# Shaping a nanobody against a Maricaulis CBS domain protein

An arginine sits on a strand of this CBS domain-containing protein from Maricaulis, a long, positively charged side chain in a site dotted with aspartates. The binder facing it is a 113-residue nanobody.

The target sequence, possibly one domain of the protein: MQVKDIMTPNATTIQTGASLTRAAYLMRDANIGFIPVVDGKRLVGIITDRDIVIRAVADNRPATEKTVGDFMSDRPVCCQEDDDVNDVVRKMEKYRVRRLPVIDDNHTIVGVVALGDIAQRMSHAVSGELLSTVSRHGDLVA

The starting nanobody: DVQLQASGGGSVQAGGSLRLSCVASQNIFTRATMGWYRQVPGSQRERVALIYRGWVTYAGSVEGRFTISRDNAKNSIYLQMNNLKPEDSAVYYCRASWKKTYWGQGTQVTVSS

Every verdict on binding here comes from a prediction, and the structures too are computed rather than measured. Residues are numbered sequentially along each chain, without an antibody scheme. Mutations are always in the binder, and each variant is compared with the template, the best design so far.

1. Q: Binder Y52, in CDR2, rests against target R42 and H107. What does Y52→N do? A: It scores below the template. No reliable pose emerges, perhaps because a small polar amide cannot replace the ring's broad surface.

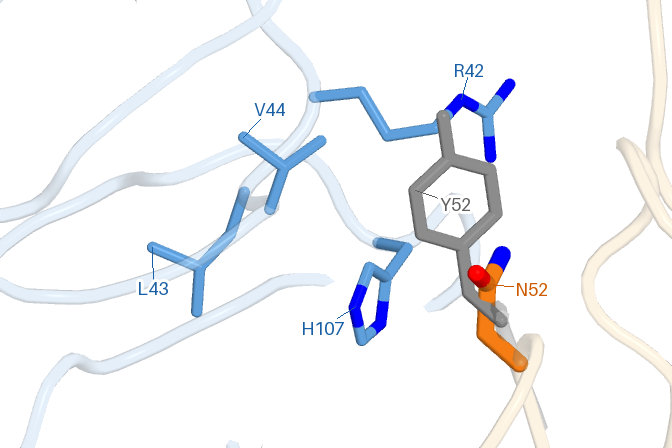
Y52→N beside target R42, L43, V44 and H107, with the old side chain gray, the new one orange and target residues blue. The close-ups each come from a single predicted structure, whose polar contacts are dashed; the description keeps to bonds found in a majority of the models.

2. Q: A32 in CDR1 grazes target R42, while Y52 lies against target R42 and H107. How does A32→P/Y52→F fare? A: It comes out ahead and becomes the template. Both positions keep their contacts. Binder S97 and W98 lose backbone hydrogen bonds to target R42, and W98 leans on it instead. Proline may stiffen the loop, or the ring may fit better without its hydroxyl, but neither mutation is tested alone.

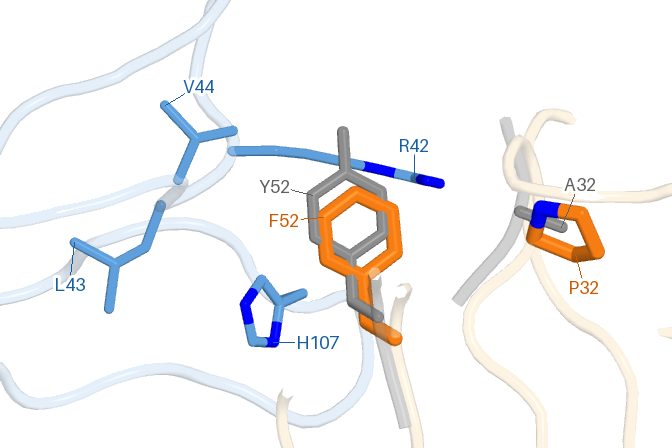
A32→P/Y52→F with target R42, L43, V44 and H107.

3. Q: P32 brushes target R42, and T57 in CDR2 both touches and hydrogen-bonds to target Q80. What about P32→A/T57→S? A: This variant falls behind. A32 still brushes the arginine, but S57 hardly reaches the glutamine. Threonine's methyl group may help hold that contact, though losing proline could also matter.

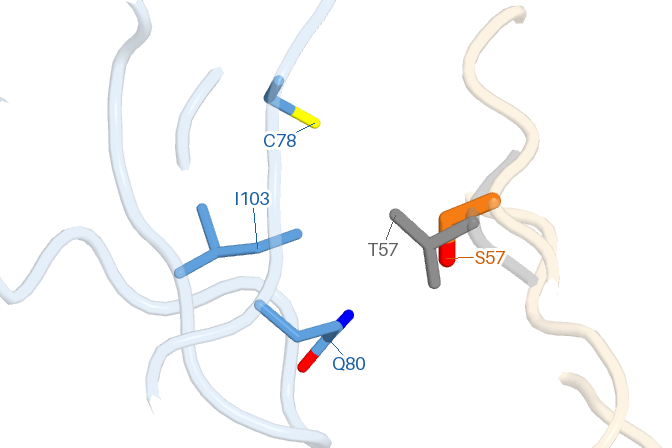
T57→S near target C78, Q80 and I103.

4. Q: Starting from those same contacts with target R42 and Q80, what happens with P32→L/T57→S? A: The prediction puts it below the template. L32 grazes the arginine, S57 keeps the hydrogen bond without the packing, and binder W55 gains contact with target D74. Both serine variants lose packing on Q80, a plausible cost, although both also remove proline.

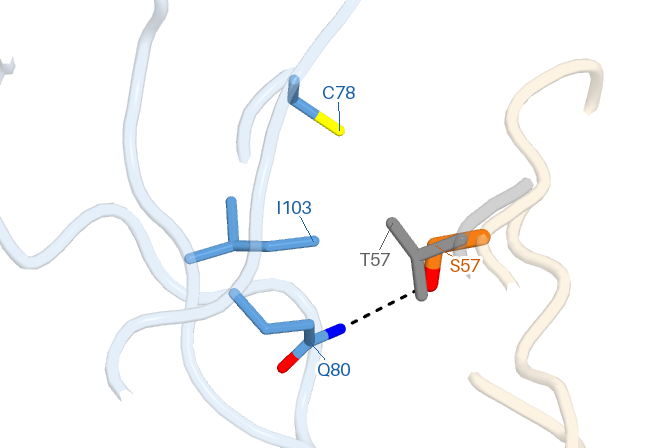
T57→S in this variant, with target C78, Q80 and I103.

5. Q: W55 in CDR2 spreads across target L43, V44, G45, P76, C78 and H107, while T57 holds target Q80. Where does W55→E/T57→S land? A: Far behind, with no dependable pose. Charged glutamate is probably a poor substitute for a large ring on this mostly nonpolar patch, though serine may share the blame.

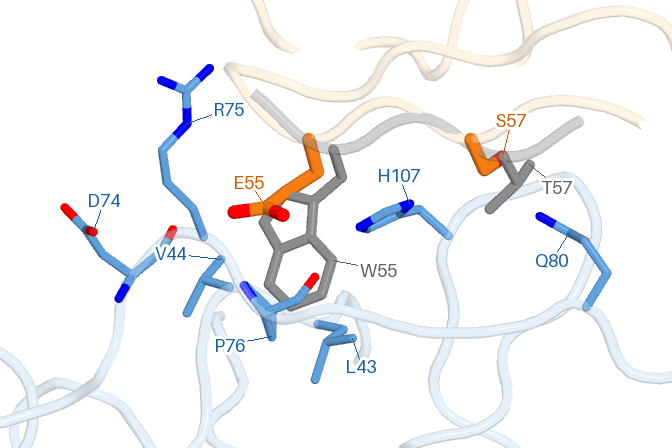
W55→E/T57→S among target L43, V44, P76, Q80 and H107.

6. Q: F52 contacts target R42 and H107, and its neighbor R53 forms a salt bridge with target D39. What comes of F52→I/R53→M? A: It scores far below the template and cannot be placed with confidence. An aromatic face and a positive charge vanish together, and either loss could be responsible.

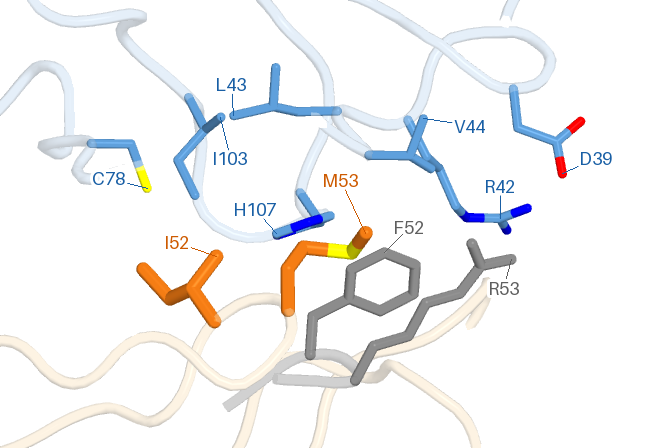
F52→I/R53→M with target D39, R42, V44 and H107.

7. Q: R95 in CDR3 hydrogen-bonds to target N106 and the backbone of target D105. How does R95→L compare? A: It comes out far behind, and its pose is uncertain. Leucine's side chain has neither charge nor hydrogen-bond donors, so it likely has little to offer this polar, acidic loop.

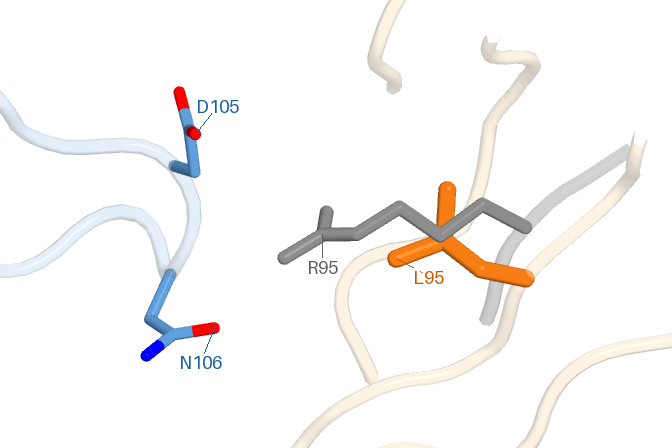
R95→L beside target D105 and N106.

8. Q: F52 sits against target R42 and H107. What is the effect of F52→W? A: The two designs score about level, and the template keeps F52. Tryptophan retains both contacts and adds target V44, while binder W55 loses target G45 and binder W98 loses target R42. A larger ring seems tolerated, with gains and losses perhaps canceling.

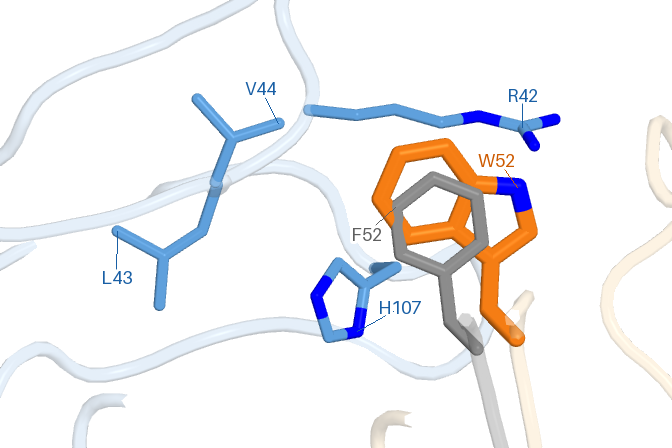
F52→W with target R42, L43, V44 and H107.

9. Q: And F52→T, at the same contact with target R42 and H107? A: This scores far below the template, with no trustworthy pose. Taken with the asparagine result, it suggests that small polar side chains cannot replace a ring against the flat faces of arginine and histidine.

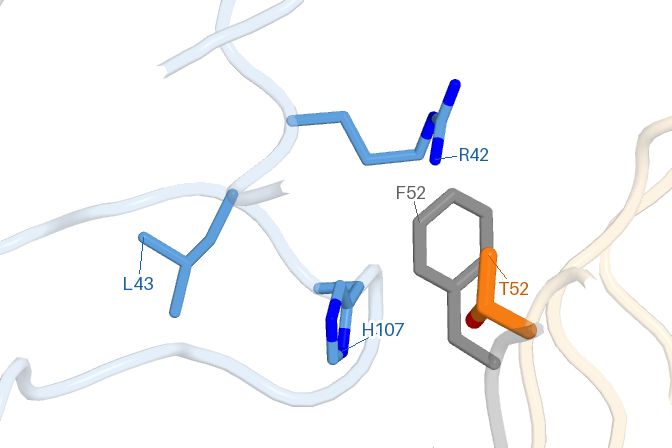
F52→T near target R42, L43 and H107.

10. Q: T33 in CDR1 touches target N106 and hydrogen-bonds to its backbone. What does T33→V bring? A: It scores above the template and is carried forward. Valine keeps the packing and gives up the hydrogen bond. The two side chains have nearly the same shape, so that bond may not have repaid the cost of pulling a hydroxyl out of water.

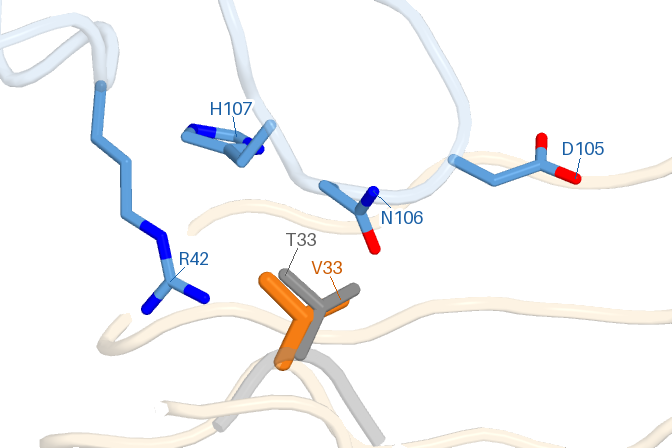
T33→V with target R42, D105, N106 and H107.

11. Q: W55 now lies on target V44, P76 and H107 and hydrogen-bonds to the P76 backbone, while R95 bonds to target D105 and N106. How does W55→N/R95→G do? A: It finishes far behind in the prediction. No convincing pose is found, plausibly because both a broad ring and a long hydrogen-bond donor are gone.

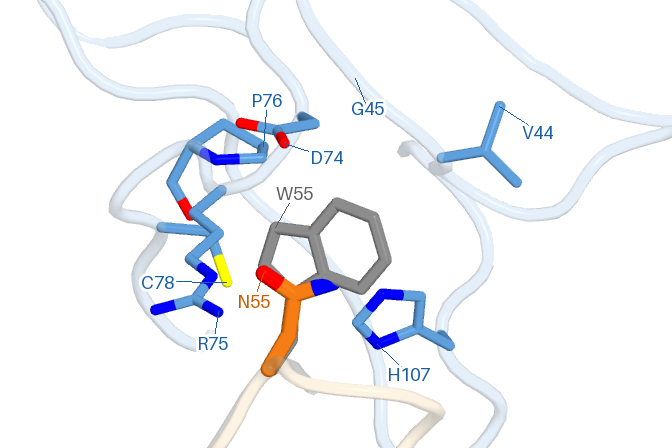
W55→N, laid onto the earlier design's pose, with target V44, G45, P76, C78 and H107.

12. Q: S97 in CDR3 hydrogen-bonds to target N106. What follows from S97→K? A: The variant comes out ahead and takes over as template. K97 rests on target N106, and both K97 and binder R95 form salt bridges with target D105. Binder Y37 and R47 lose their links to that aspartate, and R95 its bond to the asparagine. Extra positive charge near the acidic loop seems worth the trade.

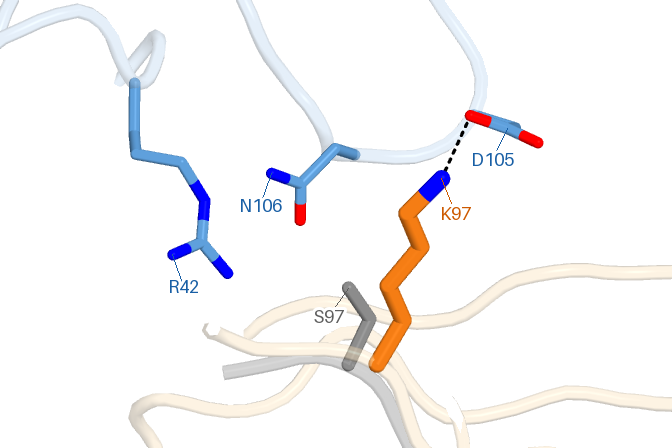
S97→K beside target R42, D105 and N106.

13. Q: V33 meets target N106, and F52 meets target R42 and H107. What about V33→N/F52→Y? A: It scores far below the template. Those contacts persist, and binder Y37 and R95 regain hydrogen bonds, but the salt bridges from binder R53 to target D39 and from binder R95 and K97 to target D105 disappear. The added polar groups may shift how the nanobody sits.

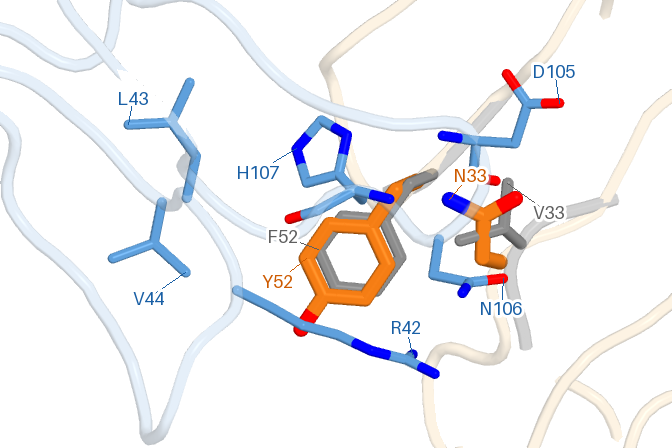
V33→N/F52→Y with target R42, D105, N106 and H107.

14. Q: With V33 resting on target N106, how does V33→A fare? A: The prediction places it far behind. Alanine still touches the asparagine, and small contacts appear elsewhere, yet binder R95 and K97 lose their salt bridges to target D105. Valine's branched bulk may support that arrangement, as the local contact alone does not explain the drop.

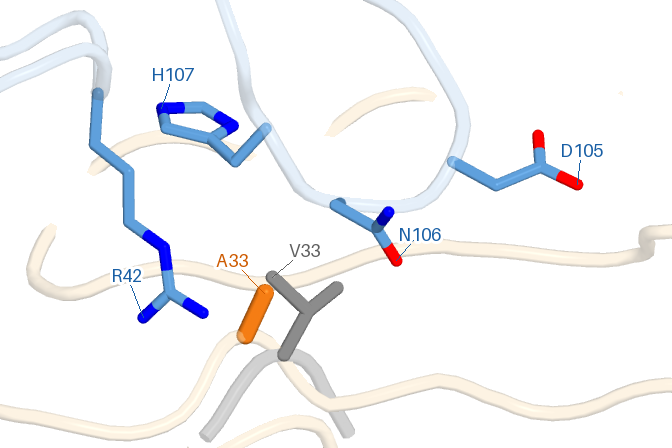
V33→A near target R42, D105, N106 and H107.

15. Q: G54 in CDR2 skims target P76, and W98 in CDR3 leans on target R42. Where does G54→N/W98→D land? A: Above the template, which it replaces. N54 still only skims the proline, while D98 forms a salt bridge with the arginine. Binder K97 loses its bridge to target D105. The new charge pair is a plausible reason for the gain, but the two mutations are never separated.

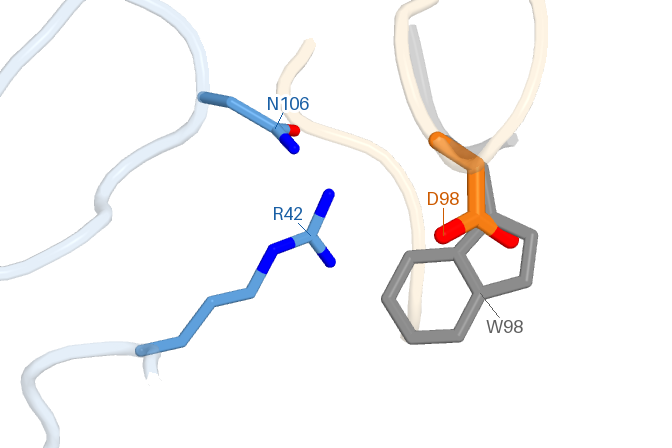
W98→D beside target R42 and N106.

16. Q: R53 pairs with target D39. What does R53→P do? A: It comes out far behind, without a reliable pose. Proline removes the charge and restricts the backbone, and either could upset CDR2.

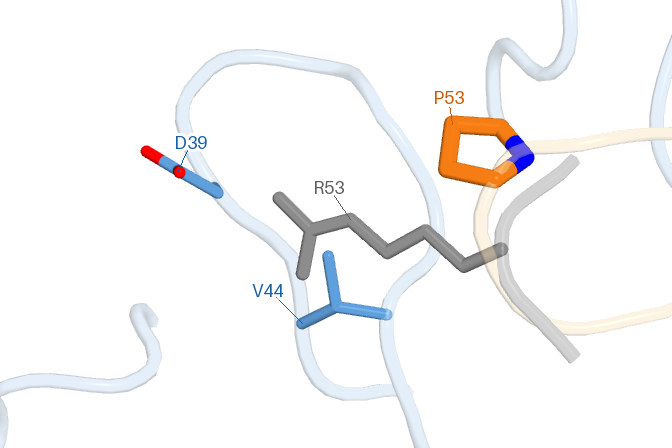
R53→P with target D39 and V44.

17. Q: F52 lies against target R42 and H107, and R53 bridges to target D39. How does F52→M/R53→I compare? A: It scores far below the template, and its placement is unresolved. Hydrophobic bulk apparently cannot stand in for the ring and the charge together.

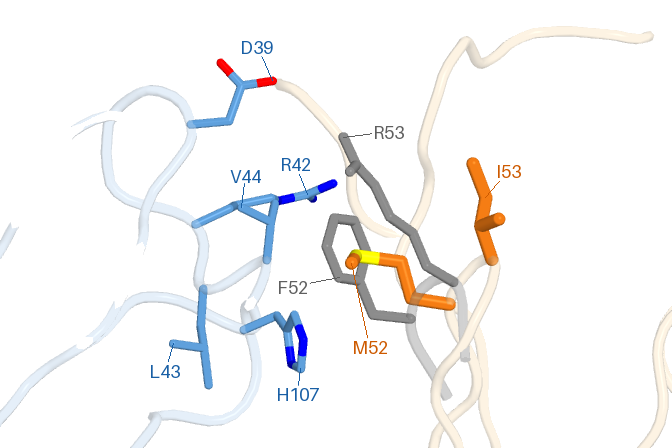
F52→M/R53→I among target D39, R42, L43, V44 and H107.

The best design overall is variant 15, carrying A32→P/T33→V/Y52→F/G54→N/S97→K/W98→D. It scores far above the starting nanobody, and its predicted interface is moderately confident.

Its sequence: DVQLQASGGGSVQAGGSLRLSCVASQNIFTRPVMGWYRQVPGSQRERVALIFRNWVTYAGSVEGRFTISRDNAKNSIYLQMNNLKPEDSAVYYCRAKDKKTYWGQGTQVTVSS

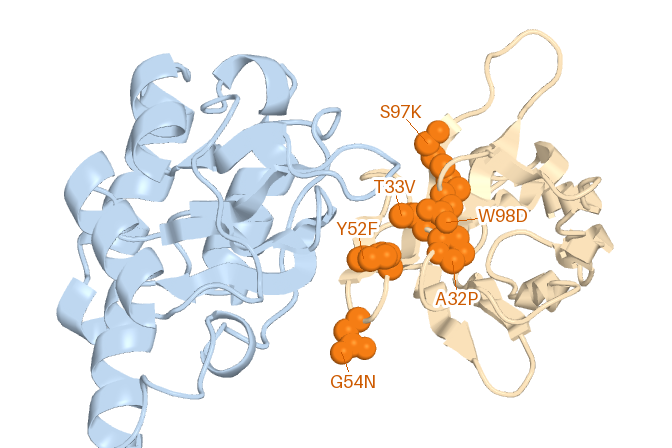
The final complex, with the target pale blue, the binder pale orange and side chains that differ from the start as orange spheres.

Against this target, the predictions favor an aromatic center surrounded by matched charges. The center is binder W55 on the target patch around V44 and P76, with phenylalanine or tryptophan at binder position 52 against target R42 and H107. Nearby, they favor branched, nonpolar V33 against target N106, and designs that keep T57 on target Q80.

Around that center, binder R53 pairs with target D39, and binder R47 with target D82 and D83. Binder R95 and K97 bring positive charge to the target's D105 loop, while binder D98 answers target R42. P32, N54 and D98 each arrive with a second mutation, so their individual worth is uncertain.

The predictions disfavor nonaromatic residues at binder position 52, alanine at 33, proline at 53 and leucine at 95. Paired changes that remove W55 or R53, or put asparagine at 33, also fall far behind.